Student: The target is an ABC transporter ATPase from a Flammeovirgaceae bacterium: MYVQLDKISGNARCWIYTLENVNRNVSEEINKFLTKLCENWMTHGQPVKASYKIYNDSYIILFAEKSISGCSIDDTNRSIREKLNDLSIGIMPNSKIGIFNDEKIVYYDRLSLINKLKEREILNTDKMINTTVQTKDEYDKKWIVEINKSWLVNFIK

The starting design is a 66-residue minibinder: NRITREDVEAVLKELVELIIANKGSPQYEELKEEFNDLFDLLQEAGDDPEELKKIRQEVMDIIDSQ

Predicted structure:
């Protein structure tokens, strides 16, 4: 059951997909697809209150208010992957960390990012996307953080 | 500015926390694969590969018990 994002519970669980090669011509198709996915979302034969966010044409965040079965989220994951493939949109591994450089998001492996911090090519006040958020409340509060407010602070000397 | 053994260990520690937090999600297996790939680097550089293999298994048992 699709609900507006501001109507979903703060306890709603979230799942994050990092997108690659997004073309703006497909944004309307992605919105229609995700709305319908949320409208039809069921777990254990029960409707799920669900919503989504498309952030910066770079991330899809799904939100659901109930405990989602492993089979239900696996089916949802397959549907998203198939739709994105039909649109020629790749999915990056969540191991890639997005860092803001001016208004663009640049992606790094964790070790590459640590090396950039040691070389001071990335600063502790630079902002990162925090894909570790697990709930709507965490998304609202912690989606964008400065590196010095993250676990990476220990690599800044 | 060279990546150290301590850097790899710190990333592995963060990955354990992420894996536990992602139980029941599609990302769970992806994160475990990343952990194992990175741990392989530690094992290749380690002085005691059998002890590291034991440590890896103990960590995986803890993760799976959550």

How does it sit?

Tutor: Every structure and binding outcome here is predicted, and none is measured. The binder uses its first two helices and nearby loops. Its I3 rests against target L111, I114 and N115, while its A10, V11 and E14 cover target F155 and W151. Binder D7 and E34 form salt bridges with target K118 and R110, respectively. Further along, binder P26 meets target N77, and binder Q27 and E30 hydrogen-bond to the target's backbone. Each trial is compared with the baseline, the best design so far.

Student: Would N1H, D7L and P26S together be a gain or a loss for binding?

Tutor: A large predicted loss, with no reliable placement on the target. Leucine cannot keep D7's salt bridge to target K118, a plausible cause, but N1's hydrogen bond to that residue's backbone and P26's contact with target N77 are also at stake.

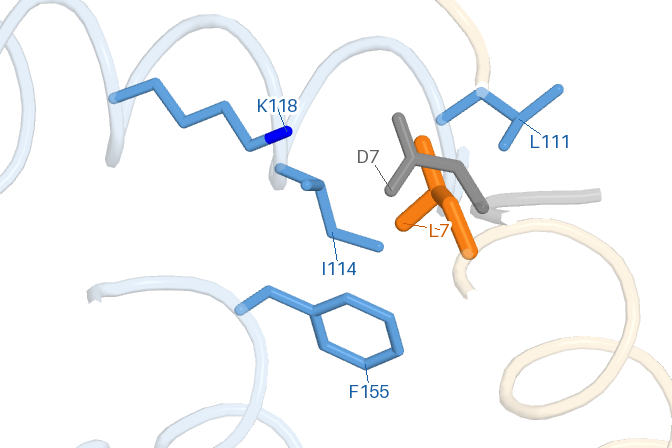
D7L beside target L111, I114, K118 and F155, with the old side chain gray, the new one orange and target residues blue. Throughout, dashed lines are the polar contacts of just the one model drawn; the text counts only contacts that most of the models share.

Student: Is Q27R a gain or a loss, in your view?

Tutor: Seemingly a loss, as modelled. At the start of helix 2, glutamine hydrogen-bonds to the backbone of target I16. Arginine instead reaches target N94 and the backbone of T131, and binder L18 loses touch with target T132. New contacts elsewhere apparently fail to compensate.

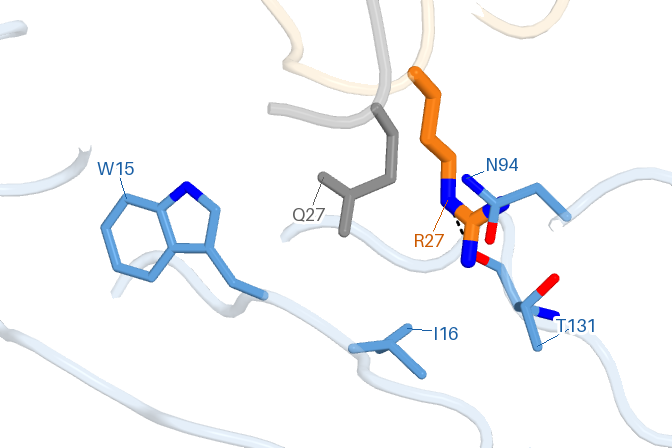
Q27R with target W15, I16, N94 and T131.

Student: Where does the variant with K23D, G24I and E34T stand against the baseline?

Tutor: Far behind in the prediction, with no dependable pose. Loop residues K23 and G24 only graze the target, whereas E34 pairs with target R110, which short, neutral threonine cannot do. Replacing glycine might also strain the loop, so the cause is uncertain.

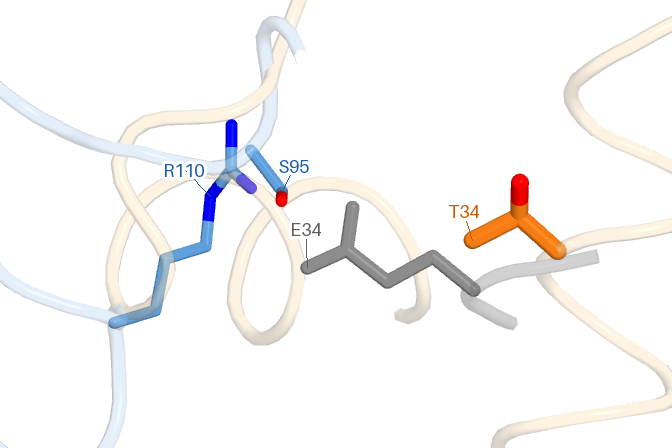
E34T laid onto the baseline's pose, with target S95 and R110.

Student: Would N1D, D7L and P26R be a gain or a loss?

Tutor: A large computed loss, again without a trustworthy pose. Both trials containing D7L give up the charge pair with target K118, but both also alter binder positions 1 and 26, so neither isolates it.

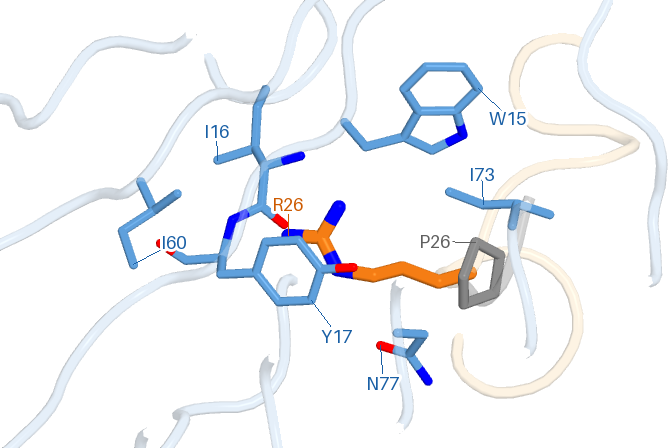
P26R laid onto the baseline's pose, near target W15, I16, Y17, I73 and N77.

Student: Does L31Y look like a gain or a loss?

Tutor: It looks like a large predicted gain, and becomes the baseline. Leucine in helix 2 has no consistent target contact, while tyrosine packs against target N94. Its longer, flat side chain probably bridges a gap to this polar loop. Far away, binder R2 also gains hydrogen bonds with target N115 and K118, suggesting that the whole binder seats better.

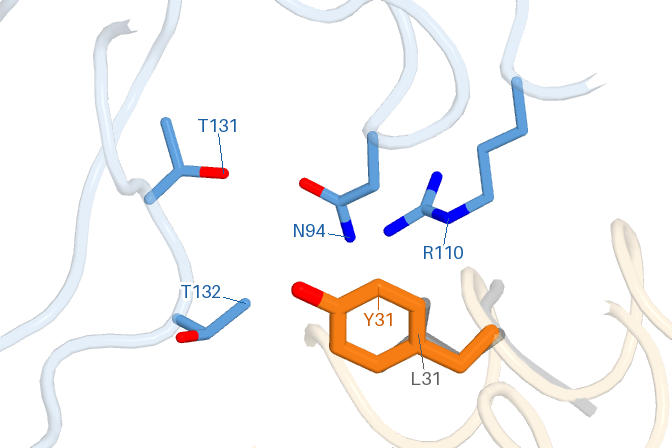
L31Y with target N94, R110, T131 and T132.

Student: Where does I3V stand?

Tutor: About level in the prediction, so the baseline stays. Isoleucine in the N-terminal loop nestles against target L111, I114 and N115. The smaller valine has no lasting contact, and the binder sits differently. The tie therefore doesn't show that valine fills the same spot.

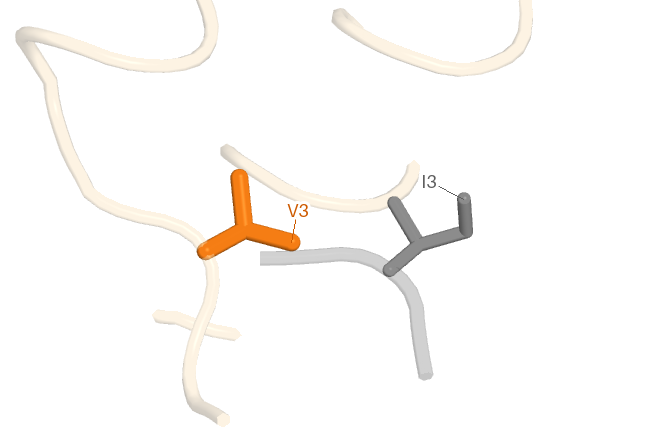
I3V, with the old binder laid onto the new pose and no target residue near enough to draw.

Student: Would R2Q, L18S and E30M be a gain or a loss?

Tutor: A predicted loss. Glutamine 2 only brushes target N115 and K118, where arginine makes hydrogen bonds. Serine 18 in helix 1 gives up leucine's packing on target T132. Methionine 30 in helix 2 touches target P93 but forfeits the salt bridge that glutamate makes with target R81 in this baseline. Any of these could contribute.

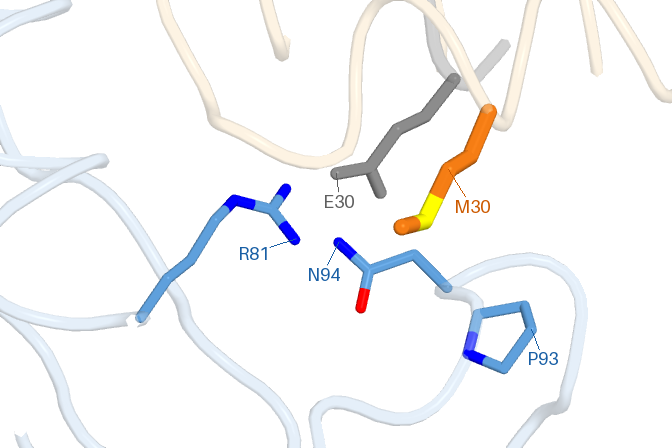
E30M with target R81, P93 and N94.

Student: What is your reading of Q27H, E30D and L38D, gain or loss?

Tutor: Seemingly a gain, by prediction, and all three join Y31 in the baseline. Histidine keeps the hydrogen bond to target I16's backbone and adds packing against target W15, I16 and N94. Aspartate 30 trades the bridge to target R81 for contact with P93 and hydrogen bonds with N94 and S95. Aspartate 38, further along helix 2, touches target L111 as leucine does. A compact ring and a shorter acid may allow a closer fit, though no mutation can be credited alone.

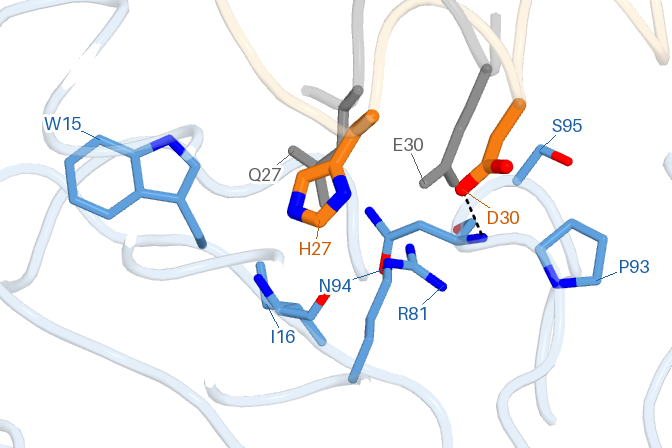
E30D and Q27H with target W15, I16, R81, P93, N94 and S95.

Student: Where do N1S, R2L and R5A leave the design?

Tutor: Level with the baseline in predicted binding, so they aren't kept. Position 1 only skims the target either way, and position 5 in helix 1 has no regular contact. Leucine 2 retains backbone hydrogen bonds to target N115 and K118 and packing on K118 and E119. Arginine's charge thus seems dispensable.

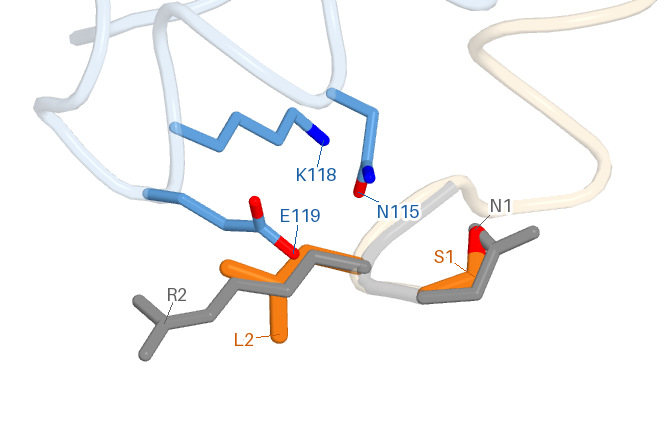
R2L and N1S with target N115, K118 and E119.

Student: Would I3S, D7N and V8W be a gain or a loss?

Tutor: A large modelled loss, with no convincing pose. Serine removes the hydrophobic bulk facing target L111 and I114, asparagine removes the charge that pairs with target K118, and tryptophan may crowd L111 where valine fits. Their effects can't be separated.

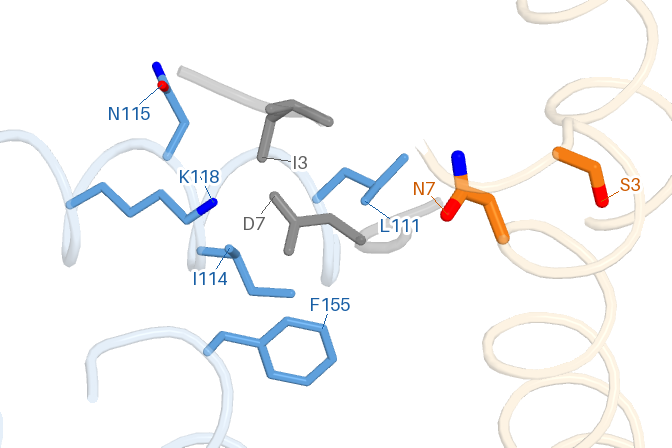
D7N and I3S laid onto the baseline's pose, with target L111, I114, N115, K118 and F155.

Student: Is M60Q more likely a gain or a loss?

Tutor: Apparently a loss in predicted binding, and the pose changes. Neither side chain at this helix 3 position keeps contact with the target, so the contacts don't explain it. Perhaps methionine supports the binder's own fold better than polar glutamine.

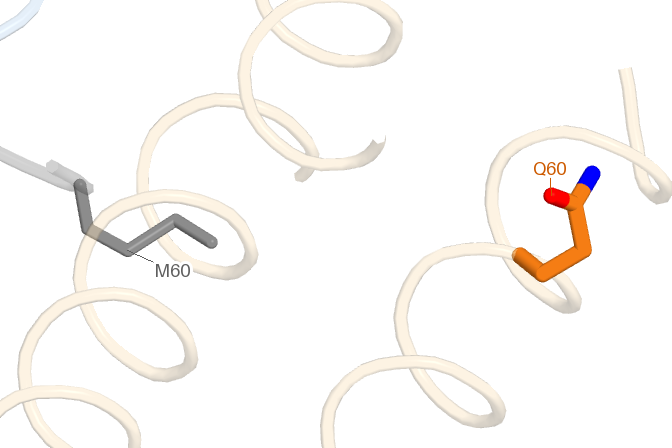
M60Q, with the old binder laid onto the new pose and no target residue near enough to draw.

Student: How does P26L compare with the baseline?

Tutor: It is predicted to fall behind. Leucine meets the same target residues as proline, W15, I73 and N77, although binder V11 loses contact with target F155. The local contacts offer no explanation, but proline's rigidity may help shape the turn into helix 2.

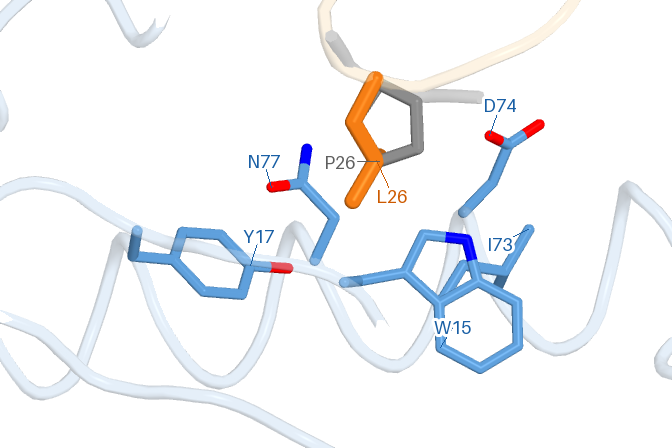
P26L with target W15, Y17, I73, D74 and N77.

Student: Would D38V be a gain or a loss?

Tutor: Neither, as computed, and D38 stays. Valine touches target L111 just as aspartate does, while binder E34 loses its hydrogen bond to target S95 and its packing on D109. Leucine also makes the L111 contact, so this position appears tolerant of different chemistry.

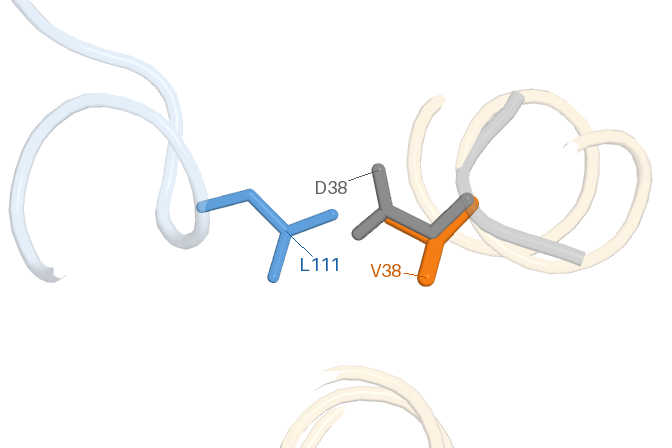
D38V with target L111.

Student: Do A10V, L15I and L41V seem a gain or a loss?

Tutor: A large loss, going by the prediction. In helix 1, valine 10 extends alanine's contact with target F155 to W151 and N154, and isoleucine 15 stays against target R110. Valine 41 in helix 2 packs on target L111, which leucine only grazes. Yet binder V8 loses L111, and binder R2 loses contacts with target N115 and K118. These side chains, all branched near the backbone, may shift or weaken the helices. More local contact need not mean a better fit.

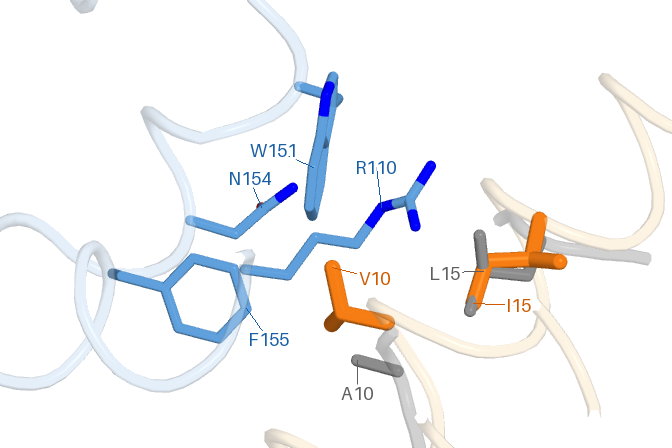
A10V and L15I with target R110, W151, N154 and F155.

Student: Where does the variant with L18I, P26K and D30E stand?

Tutor: Far behind, as modelled. Isoleucine 18 still meets target T132, but lysine 26 gives up target W15 and I73 and scarcely reaches N77. Glutamate 30 keeps the hydrogen bond to target N94's backbone while losing packing there and the bond to S95. Binder R2 loses contacts too. Loosening around the start of helix 2 is a reasonable guess, with the blame unassigned.

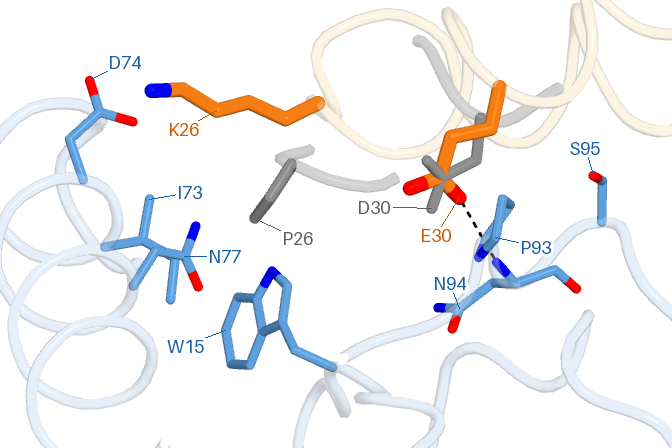
D30E and P26K with target W15, I73, D74, N77, P93, N94 and S95.

Student: Would E34Y be a gain or a loss?

Tutor: A large predicted loss. Glutamate forms a salt bridge with target R110 and hydrogen-bonds to its backbone and to S95, despite lying near the like-charged target D109. Tyrosine instead packs on target P93 and S95 and bonds to N94's backbone, while binder R2 and V11 shed contacts. The charge pair is probably worth more than that packing, which also fits the trial containing E34T.

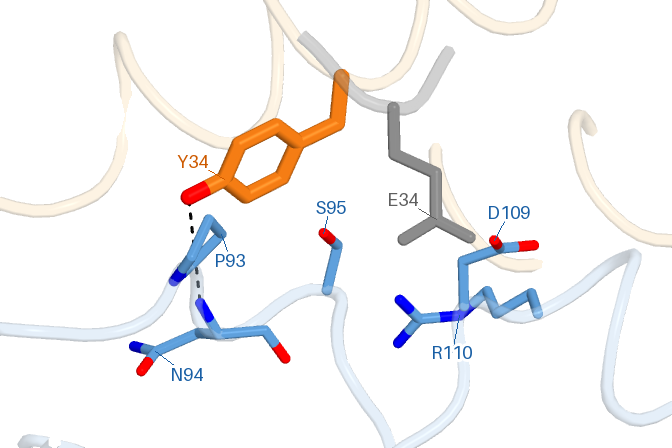
E34Y with target P93, N94, S95, D109 and R110.

Student: Which design is best overall?

Tutor: The one carrying Q27H, E30D, L31Y and L38D. It has a confidently modelled interface and is predicted to bind far better than the start: NRITREDVEAVLKELVELIIANKGSPHYEDYKEEFNDDFDLLQEAGDDPEELKKIRQEVMDIIDSQ

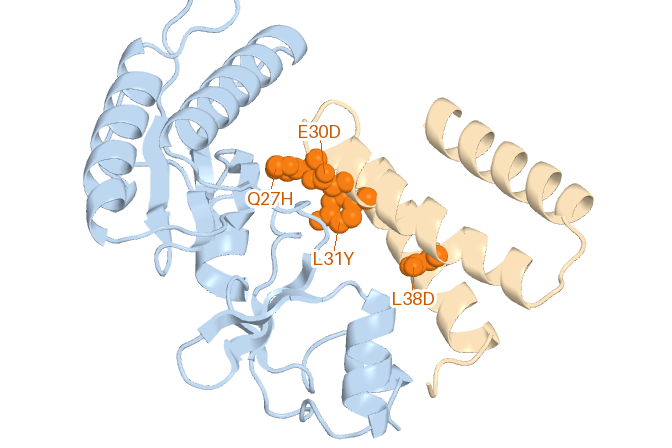
The final complex, with the target pale blue, the binder pale orange and side chains that differ from the start as orange spheres.

Student: What does this target want from a binder?

Tutor: On helix 2, the predictions most clearly favor tyrosine at binder position 31, against target N94 and S95, and glutamate at 34, paired with target R110. They also favor proline at 26 and, on evidence from combined mutations, histidine at 27 by target W15 and I16 and aspartate at 30 beside target P93 to S95.

At the other end, they favor keeping modest hydrophobic side chains at binder positions 3, 8, 10 and 11 against target L111, I114 and F155, with aspartate at 7 facing target K118, although these preferences are less well isolated. Binder position 2 seems to work largely through its backbone, and 1, 5 and 38 appear flexible.

They argue against arginine at 27, tyrosine at 34, replacing P26, removing either acid that pairs with target R110 or K118, and putting glutamine at 60, even though that position lies outside the interface.